# An antibody Fv against the ferric uptake regulation protein

The starting design is an antibody Fv that sits across a largely helical face of the ferric uptake regulation protein, with loops from both chains in contact. The structures and binding outcomes described here all come from computation, and none has been measured.

Target sequence: MTDVAKTLEELCTERGMRMTEQRRVIARILEDSEDHPDVEELYRRSVKVDAKISISTVYRTVKLFEDAGIIARHDFRDGRSRYETVPEEHHDHLIDLKTGTVIEFRSPEIEALQERIAREHGFRLVDHRLELYGVPLKKEDL

Starting design: VH: QITLKESGPTLVKPTQTLTLTCTFSGFPLPLDDFIVSWIRQPPGKALEWLALILNPNLKDNNPSLKSRLTVTKDTSKNQVVLTMTNMDPVDTATYYCARIFLPVDYDYWGQGTLVTVSS VL: DIQMTQSPSSLSTSVGDRVTITCRASQGIELMLAWYQQKPGKAPKLLIYEADELHSGVASRFSGSGSGTDFTFTISSLQPEDVATYFCQQSDVVPFTFGQGTKLEIK

The predicted pose of the binder on its target:
């Protein structure tokens, strides 16, 4: 069991970050997010809560949180950086090229295959990163 | 090692369109990872913020000048471009580009370019 | 727009003196206040961000304090190279706005 009782704001304060009201808003939005929002989506959500929040504030706050290690940044090939809170269980990503939606998955079968391939080449696998890029299948079967 | 340089015309006539380019040297690969702004200073007056851009979907203009300003980033050229329409003598100023990068306000500025608007 | 008002508008003092400049925002900006130094013909140089954080490479004689609407910039012991104009700037709400400046001279 991990200690998930601490909020992002509490973690920020423990790491010596001075919390402004706008930083608290952005922290709450990130904490409540179940998806992997990019900066543009975070900005849209933030201004609904506090119309004063600027693009600059969101940008700087996300970078502060990332540098403090309380959120993770994912740089995908579509050029959109997405963010999620830490800690999260290891998972891989499937990116919908049409919408930019990020789907989390984990496959023990893929992980076993990766380990076997490394062993076949004389290596013990230490880590991996897997990103799949696809488009939704059509029902029409053209 | 990061440097910024403004370039463009130094003299324009009233009603003309001004185009200024800010070029980054020594810039890390992801130009879209930091905010670039245009800021001007009329002779003997306070600085005035004009616009900012992080990426094509995240940009903002000073509301008092919104219809006159366009700002764009071209990451392949390491450039940010300001276009300002319908120039007037009151727009005579030194124009700067500057950046914001975590958590720091404008930490790098170009040397500035004086733009004179006269008939 | 948030109006930034500096005091005094100019100041003349001696090498080694303590210099204090104030900046008042027309509404609360929490910690989002920066101080800049500008010498004639040069771009502004960032000294202080987030009200009291000294920017990298800036001399320790410079400091800032305050929050909300009232902010103070201090040079603990004035040096000859500190002759410049000093500006505050809020970065809380767009449009970002600057104080009118304080011109600092040596007697």
């Amino acid at each position: 069991m991990t200690d998930v009782a601490k909020t992002l704001e509490e973690l920020c304060t423990e790491r010596g970050m001075r919390m402004t009201e706008q930083r608290r808003v952005i922290a709450r939005i990130l904490e409540d997010s179940e998806d992997h929002p990019d900066v543009e989506e975070l900005y849209r959500r933030s201004v609904k809560v506090d119309a004063k929040i600027s693009i600059s504030t969101v940008y700087r706050t996300v970078k502060l949180f990332e540098d403090a290690g309380i959120i993770a940044r994912h740089d995908f090939r579509d050029g959109r950086s997405r963010y999620e809170t830490v800690p999260e269980e290891h998972h891989d990503h499937l990116i919908d090229l049409k919408t930019g939606t990020v789907i989390e998955f984990r496959s023990p079968e893929i992980e076993a295959l990766q380990e076997r391939i490394a062993r076949e080449h004389g290596f013990r696998l230490v880590d991996h990163r897997l990103e799949l890029y696809g488009v939704p299948l059509k029902k029409e079967d053209l | 090692q990061i440097t910024l340089k403004e370039s463009g015309p130094t003299l324009v006539k009233p009603t003309q369109t001004l185009t200024l380019t800010c070029t980054f040297s020594g810039f890390p690969l992801p130009l879209d990872d930091f905010i670039v702004s245009w800021i001007r200073q009329p002779p003997g007056k306070a600085l005035e913020w004009l616009a900012l851009i992080l990426n094509p979907n995240l940009k903002d203009n000073n509301p008092s000048l919104k219809s006159r300003l366009t700002v764009t980033k071209d990451t392949s050229k390491n450039q940010v471009v300001l276009t300002m329409t319908n120039m007037d003598p009151v727009d005579t100023a030194t124009y700067y580009c500057a950046r914001i990068f975590l958590p720091v306000d404008y930490d790098y500025w170009g040397q500035g370019t004086l733009v004179t608007v006269s008939s | 727009d948030i109006q930034m008002t500096q005091s005094p508008s100019s100041l003349s003092t001696s090498v080694g003196d303590r210099v204090t400049i104030t900046c008042r925002a027309s509404q609360g900006i929490e910690l989002m206040l920066a101080w800049y130094q500008q010498k004639p013909g040069k771009a502004p140089k960032l000294l202080i961000y987030e009200a009291d954080e000294l920017h990298s490479g800036v001399a320790s004689r410079f400091s800032g304090s305050g929050s909300g609407t009232d902010f103070t910039f201090t040079i603990s012991s004035l040096q000859p190279e500190d002759v410049a104009t000093y500006f505050c700037q809020q970065s809380d709400v767009v449009p970002f706005t600057f104080g009118q400046g304080t011109k600092l001279e040596i007697k």

Binder residues carry H: for the heavy chain or L: for the light chain, and target residues have no prefix. Numbering is sequential along each chain.

The heavy chain covers the target from V39 and Y43 across Y59 to L64. The light chain lies against R18, T20 and E21, and both chains reach R60. Each mutant is made from, and compared with, the best design so far, called the working design.

## The V39 patch and the light-chain loops

The first mutant combines D to G at position H:33 with L to F at position H:58, and it scores far below the starting design. H:D33 normally forms a salt bridge with R73 and a backbone hydrogen bond with Y59, while H:L58 nestles among V39, E40, Y43 and I55. The mutant cannot be placed reliably on the target. Lost charge or a crowding ring could be responsible, but the effects cannot be separated.

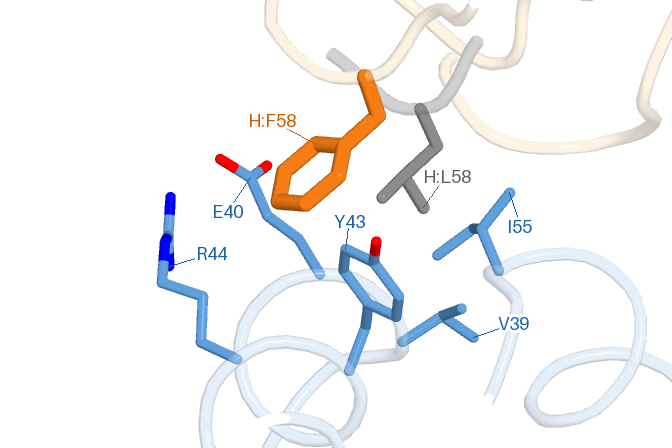
L to F at H:58, with the old side chain gray, the new one orange, and target residues V39, E40, Y43, R44 and I55 blue. The close-ups each come from a single predicted structure, whose polar contacts are dashed; some don't hold up in repeat predictions, and the text doesn't count them.

Changing V to D at position L:93 gives a mutant that scores below the working design. The valine rests against K52, so an acid might seem a natural partner. Yet no dependable binding arrangement emerges, leaving the cause uncertain.

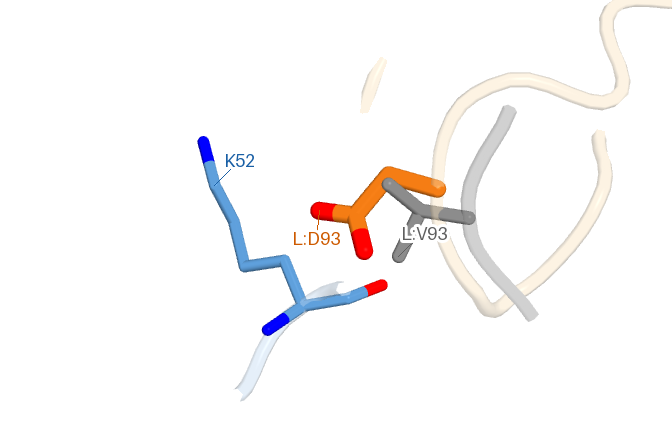
V to D at L:93, beside target K52.

With S to D at position L:91, the mutant scores above the working design and replaces it. Serine hydrogen-bonds to R60. Aspartate keeps the backbone hydrogen bond, lies against the arginine and forms a salt bridge with it. This charge pairing probably outweighs the accompanying loss of contact between L:V93 and K52.

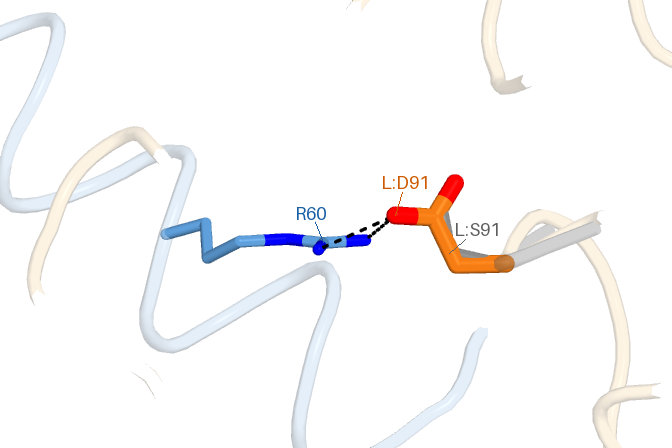
S to D at L:91, beside target R60.

Together, E to D at position L:50 and F to N at position L:96 score below the working design. The shorter acid keeps its backbone hydrogen bond to R18 and its salt bridge with R23, but trades the R18 salt bridge for one with R60. L:L31 also gains contact with T20. Asparagine, however, holds no lasting contact where phenylalanine covered S54 and S56. Losing the ring is a plausible cost, though it is not tested alone.

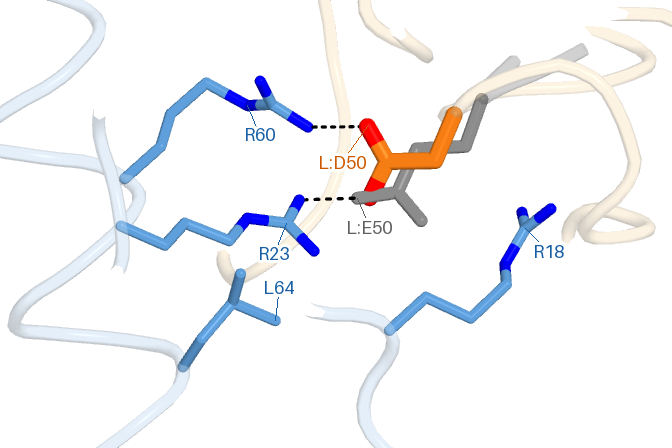
E to D at L:50, among target R18, R23, R60 and L64.

## Around Y59 and the T20 loop

The mutation P to K at position H:30 scores above the working design and is carried forward. Proline has no stable partner on the target, whereas lysine reaches D75 in a salt bridge. Elsewhere, H:L54 meets V39, L:L31 meets T20, and H:L102 gains a backbone hydrogen bond to Y59. The benefit may come from the charge, from freeing the loop of a proline, or from both.

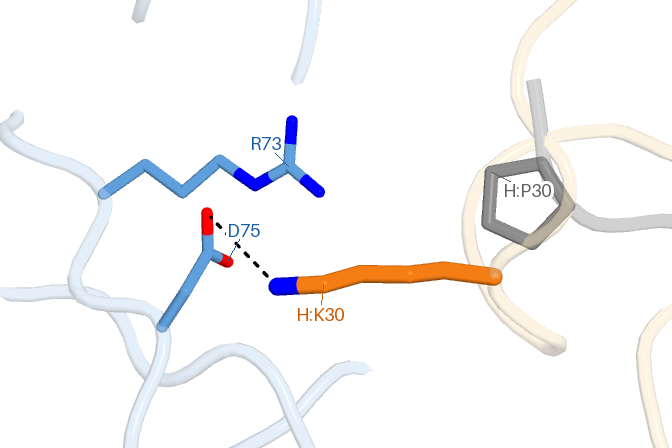
P to K at H:30, near target R73 and D75.

Next, L to D at position H:102 scores level with the working design, which stays unchanged. The backbone hydrogen bond to Y59 survives, but packing against K63 disappears, as does the bridge from H:K30 to D75. The leucine side chain appears dispensable, and the acid finds no salt bridge with K63.

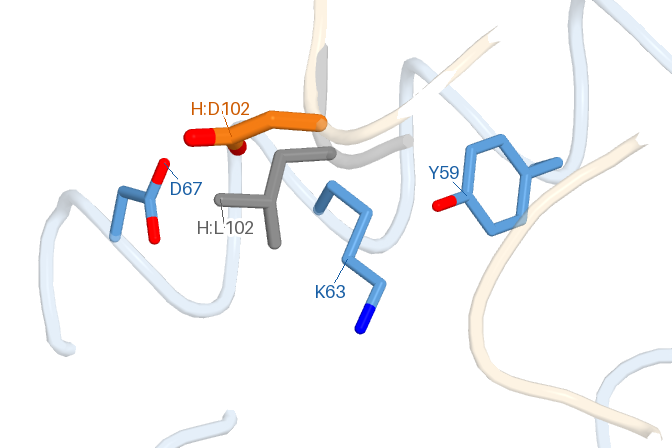
L to D at H:102, near target Y59, K63 and D67.

A mutant carrying I to V at position H:35 and L to F at position L:31 scores below the working design. The smaller valine keeps Y59 but loses S56. Phenylalanine extends leucine's contacts with R18 and T20 to M19 and R23, and L:M32 also meets T20. Meanwhile, H:L102 loses its backbone hydrogen bond to Y59. The broader light-chain contact apparently fails to offset the heavy-chain losses.

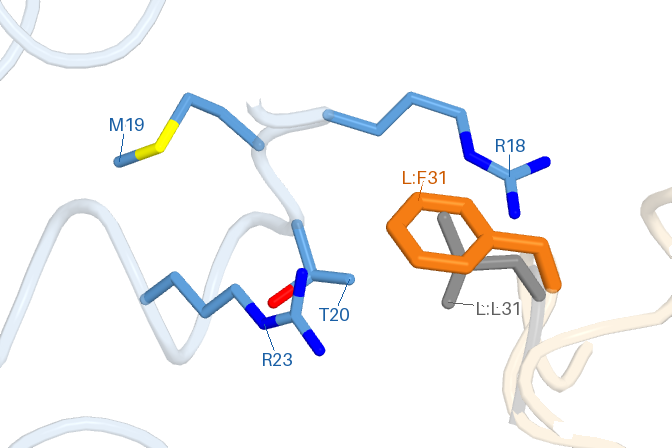
L to F at L:31, against target R18, M19, T20 and R23.

On its own, D to Q at position H:33 scores below the working design. Glutamine preserves the backbone hydrogen bond to Y59 but, being neutral, cannot form the salt bridge with R73. The links from H:K30 to D75 and from the H:L102 backbone to Y59 also go, although H:I35 gains I55. This suggests that negative charge is useful here.

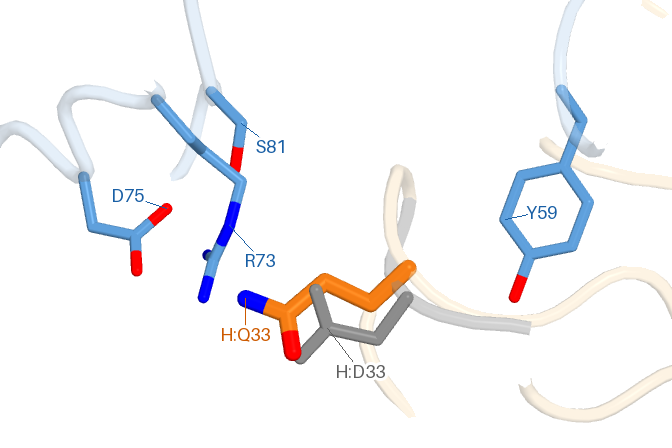
D to Q at H:33, near target Y59, R73, D75 and S81.

Pairing D to M at position H:32 with E to N at position L:30 produces a mutant that scores far below the working design. H:D32 only grazes V39 and Y59, and methionine finds no consistent contact. Asparagine stays against T20 but loses glutamate's hydrogen bond to the E21 backbone. H:K30, H:L52 and H:L54 lose their links to D75, I55 and V39 respectively. Such scattered losses suggest a shift in how the Fv sits, which neither mutation can be blamed for alone.

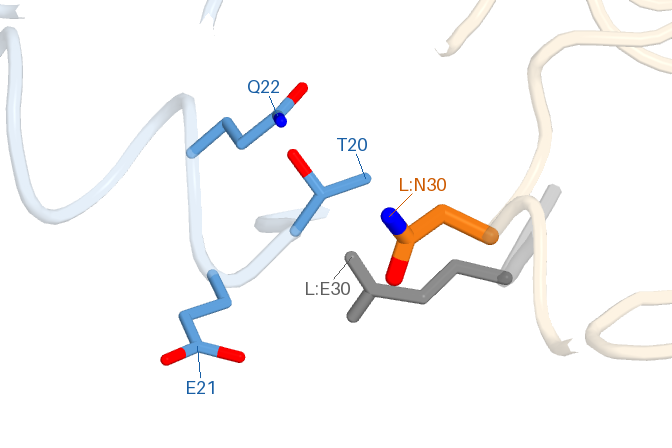
E to N at L:30, beside target T20, E21 and Q22.

The mutation I to P at position H:35 scores about even with the working design and is not kept. Proline retains Y59 but gives up S56. The H:K30 salt bridge and the H:L102 backbone hydrogen bond lapse, and L:E30 comes close to the like-charged E21. The contacts do not explain why these changes are tolerated.

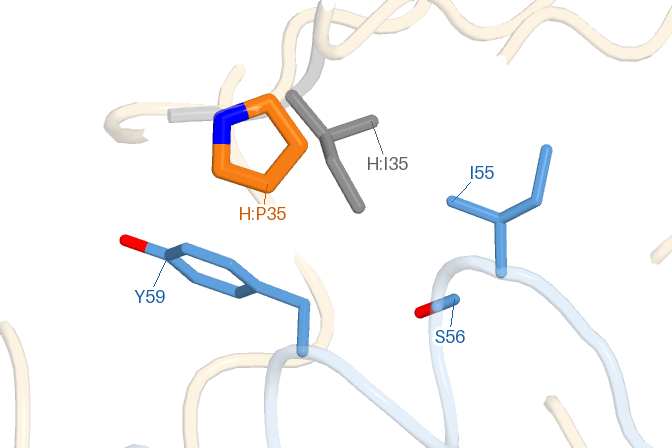
I to P at H:35, near target I55, S56 and Y59.

Tested alone, L to F at position L:31 scores level with the working design, so leucine stays. The ring again spans R18, M19, T20 and R23, and L:M32 again meets T20. A wider contact therefore need not improve predicted binding, and this mutation by itself does not reproduce the drop seen with its earlier partner.

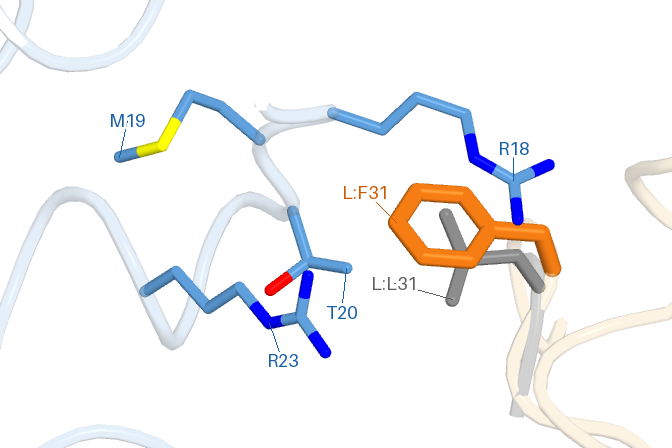
L to F at L:31, with target R18, M19, T20 and R23.

The combination of F to P at position H:34 and L to G at position H:102 scores above the working design and takes its place. H:34 only brushes Y59, before and after. Glycine gives up packing against K63 but keeps the backbone hydrogen bond to Y59.

The gains appear at neighbouring residues. H:D32 now hydrogen-bonds to the S81 backbone, and H:D33 exchanges its backbone hydrogen bond to Y59 for a side-chain hydrogen bond and close packing. H:K30 loses D75, so that bridge is evidently not essential, and L:L31 loses T20. A rigid proline and a flexible glycine may let the loops settle better around Y59, but their separate contributions are unknown.

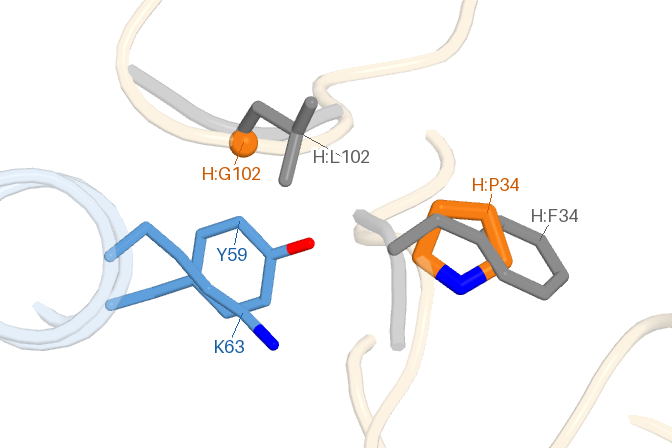
L to G at H:102 and F to P at H:34, near target Y59 and K63.

## The E21 edge and the helix bearing R60

With Y59 contacts as they now stand, the next mutant makes the change E to Y at position L:30 and scores on a par with the working design. Tyrosine lies against T20 and Q22, giving up the hydrogen bond to the E21 backbone. L:D91 loses its packing and backbone hydrogen bond with R60, while H:D105 and H:P103 respectively take up those roles, and H:D32 meets R80. The exchanges seem to cancel, and glutamate stays.

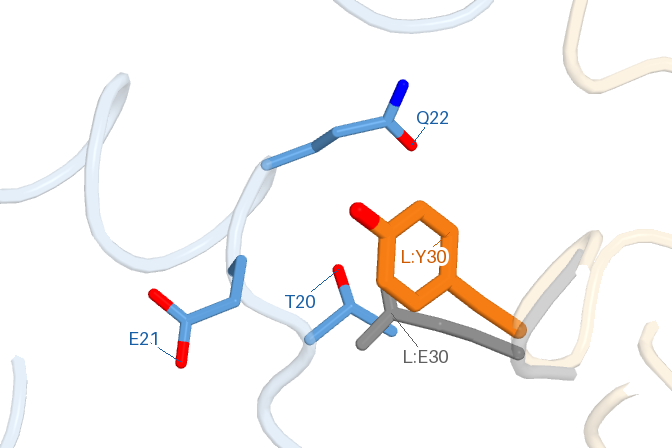
E to Y at L:30, beside target T20, E21 and Q22.

Made together, P to D at position H:103 and E to D at position L:50 score level with the working design and are not retained. H:D103 keeps proline's contacts with K63 and L64 and adds a backbone hydrogen bond to R60, but sits near the negatively charged D67. L:D50 again swaps its R18 salt bridge for one with R60. H:V104 gains a backbone hydrogen bond to R60 as L:D91 loses its own, along with its packing there. H:I35 reaches I55, and L:L31 regains T20. Gains and costs plausibly balance.

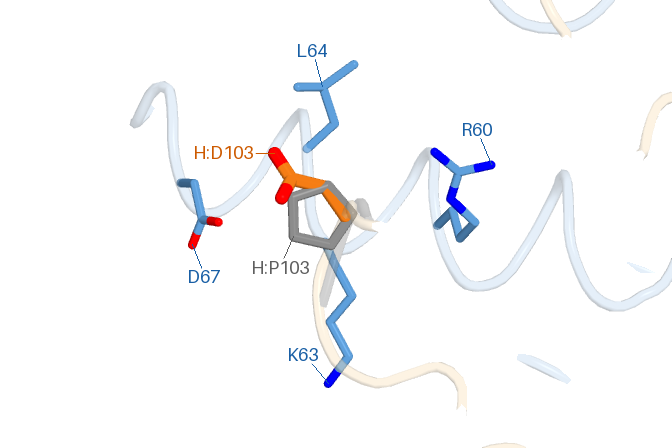
P to D at H:103, facing target R60, K63, L64 and D67.

By itself, I to V at position H:35 scores about even with the working design, which keeps isoleucine. Valine again holds Y59 and loses S56, while L:L31 picks up T20. Both halves of the earlier H:35 and L:31 pair are thus tolerated singly. Their joint cost may reflect the combination, or the different working design on which it was tested.

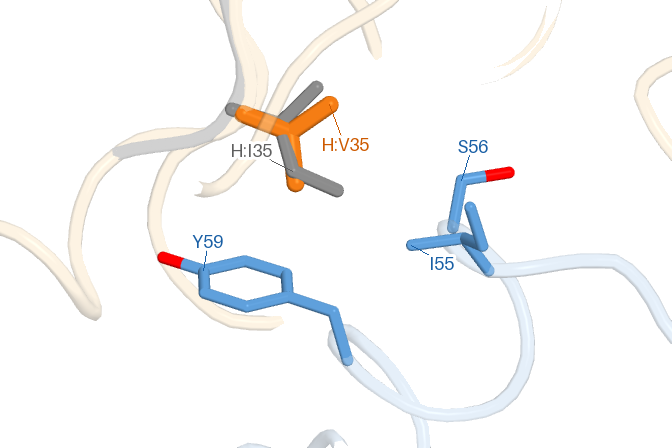
I to V at H:35, near target I55, S56 and Y59.

A mutant with P to Y at position H:103 scores level with the working design and is set aside. Tyrosine keeps K63 and L64, extends to R60 and D67, and hydrogen-bonds to D67. The site accommodates a large side chain, but filling it brings no clear predicted benefit.

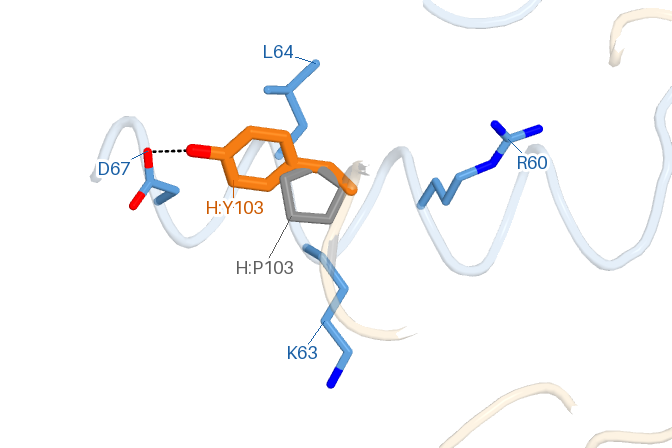
P to Y at H:103, facing target R60, K63, L64 and D67.

The mutation F to E at position H:101 scores much the same as the working design, so phenylalanine remains. Either side chain makes only glancing contact with Y59, which probably explains why so large a chemical change matters so little.

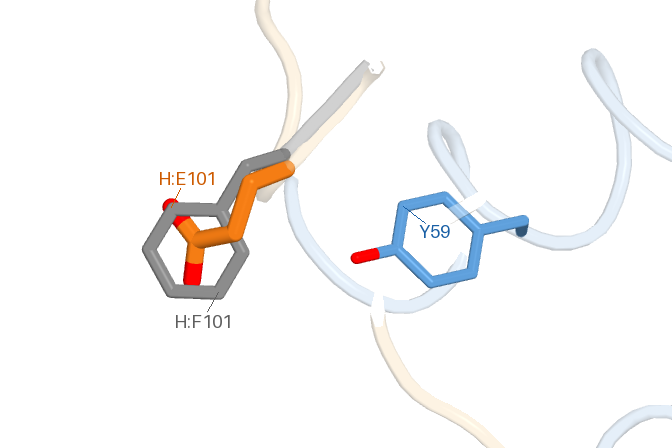
F to E at H:101, near target Y59.

## The whole interface

The best design overall carries S to D at L:91, P to K at H:30, F to P at H:34 and L to G at H:102. It scores far above the starting design, and its interface is predicted with confidence.

Final design: VH: QITLKESGPTLVKPTQTLTLTCTFSGFPLKLDDPIVSWIRQPPGKALEWLALILNPNLKDNNPSLKSRLTVTKDTSKNQVVLTMTNMDPVDTATYYCARIFGPVDYDYWGQGTLVTVSS VL: DIQMTQSPSSLSTSVGDRVTITCRASQGIELMLAWYQQKPGKAPKLLIYEADELHSGVASRFSGSGSGTDFTFTISSLQPEDVATYFCQQDDVVPFTFGQGTKLEIK

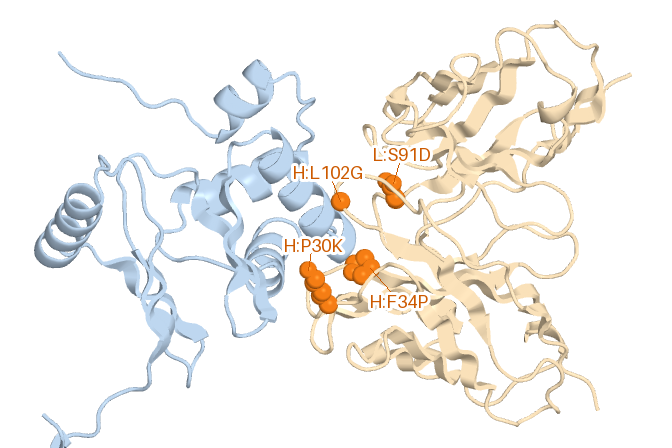
The final complex, with the target pale blue, the binder pale orange and the side chains that differ from the start as orange spheres.

The predictions favor acids facing this target's basic residues. Aspartate at L:91 joins H:D105 at R60, and L:E50, L:D52 and L:E53 surround R18, with L:E50 also reaching R23. Aspartate is preferred to glutamine at H:33, where it pairs with R73 at the start and K63 in the final design. Nonpolar side chains at H:35, H:52, H:54, H:58, H:100 and L:96 cover the surface around V39, I55, S56 and Y59, although several of these are never varied.

In the heavy-chain loops, the predictions favor lysine over proline at H:30, and proline at H:34 together with glycine at H:102. Extra bulk at L:30, L:31 or H:103 offers no clear gain. The changes to avoid for predicted binding are removing the charge at H:33 and placing aspartate at L:93. The same holds, on the evidence of paired mutations only, for phenylalanine at H:58, asparagine at L:96, and methionine at H:32 combined with asparagine at L:30.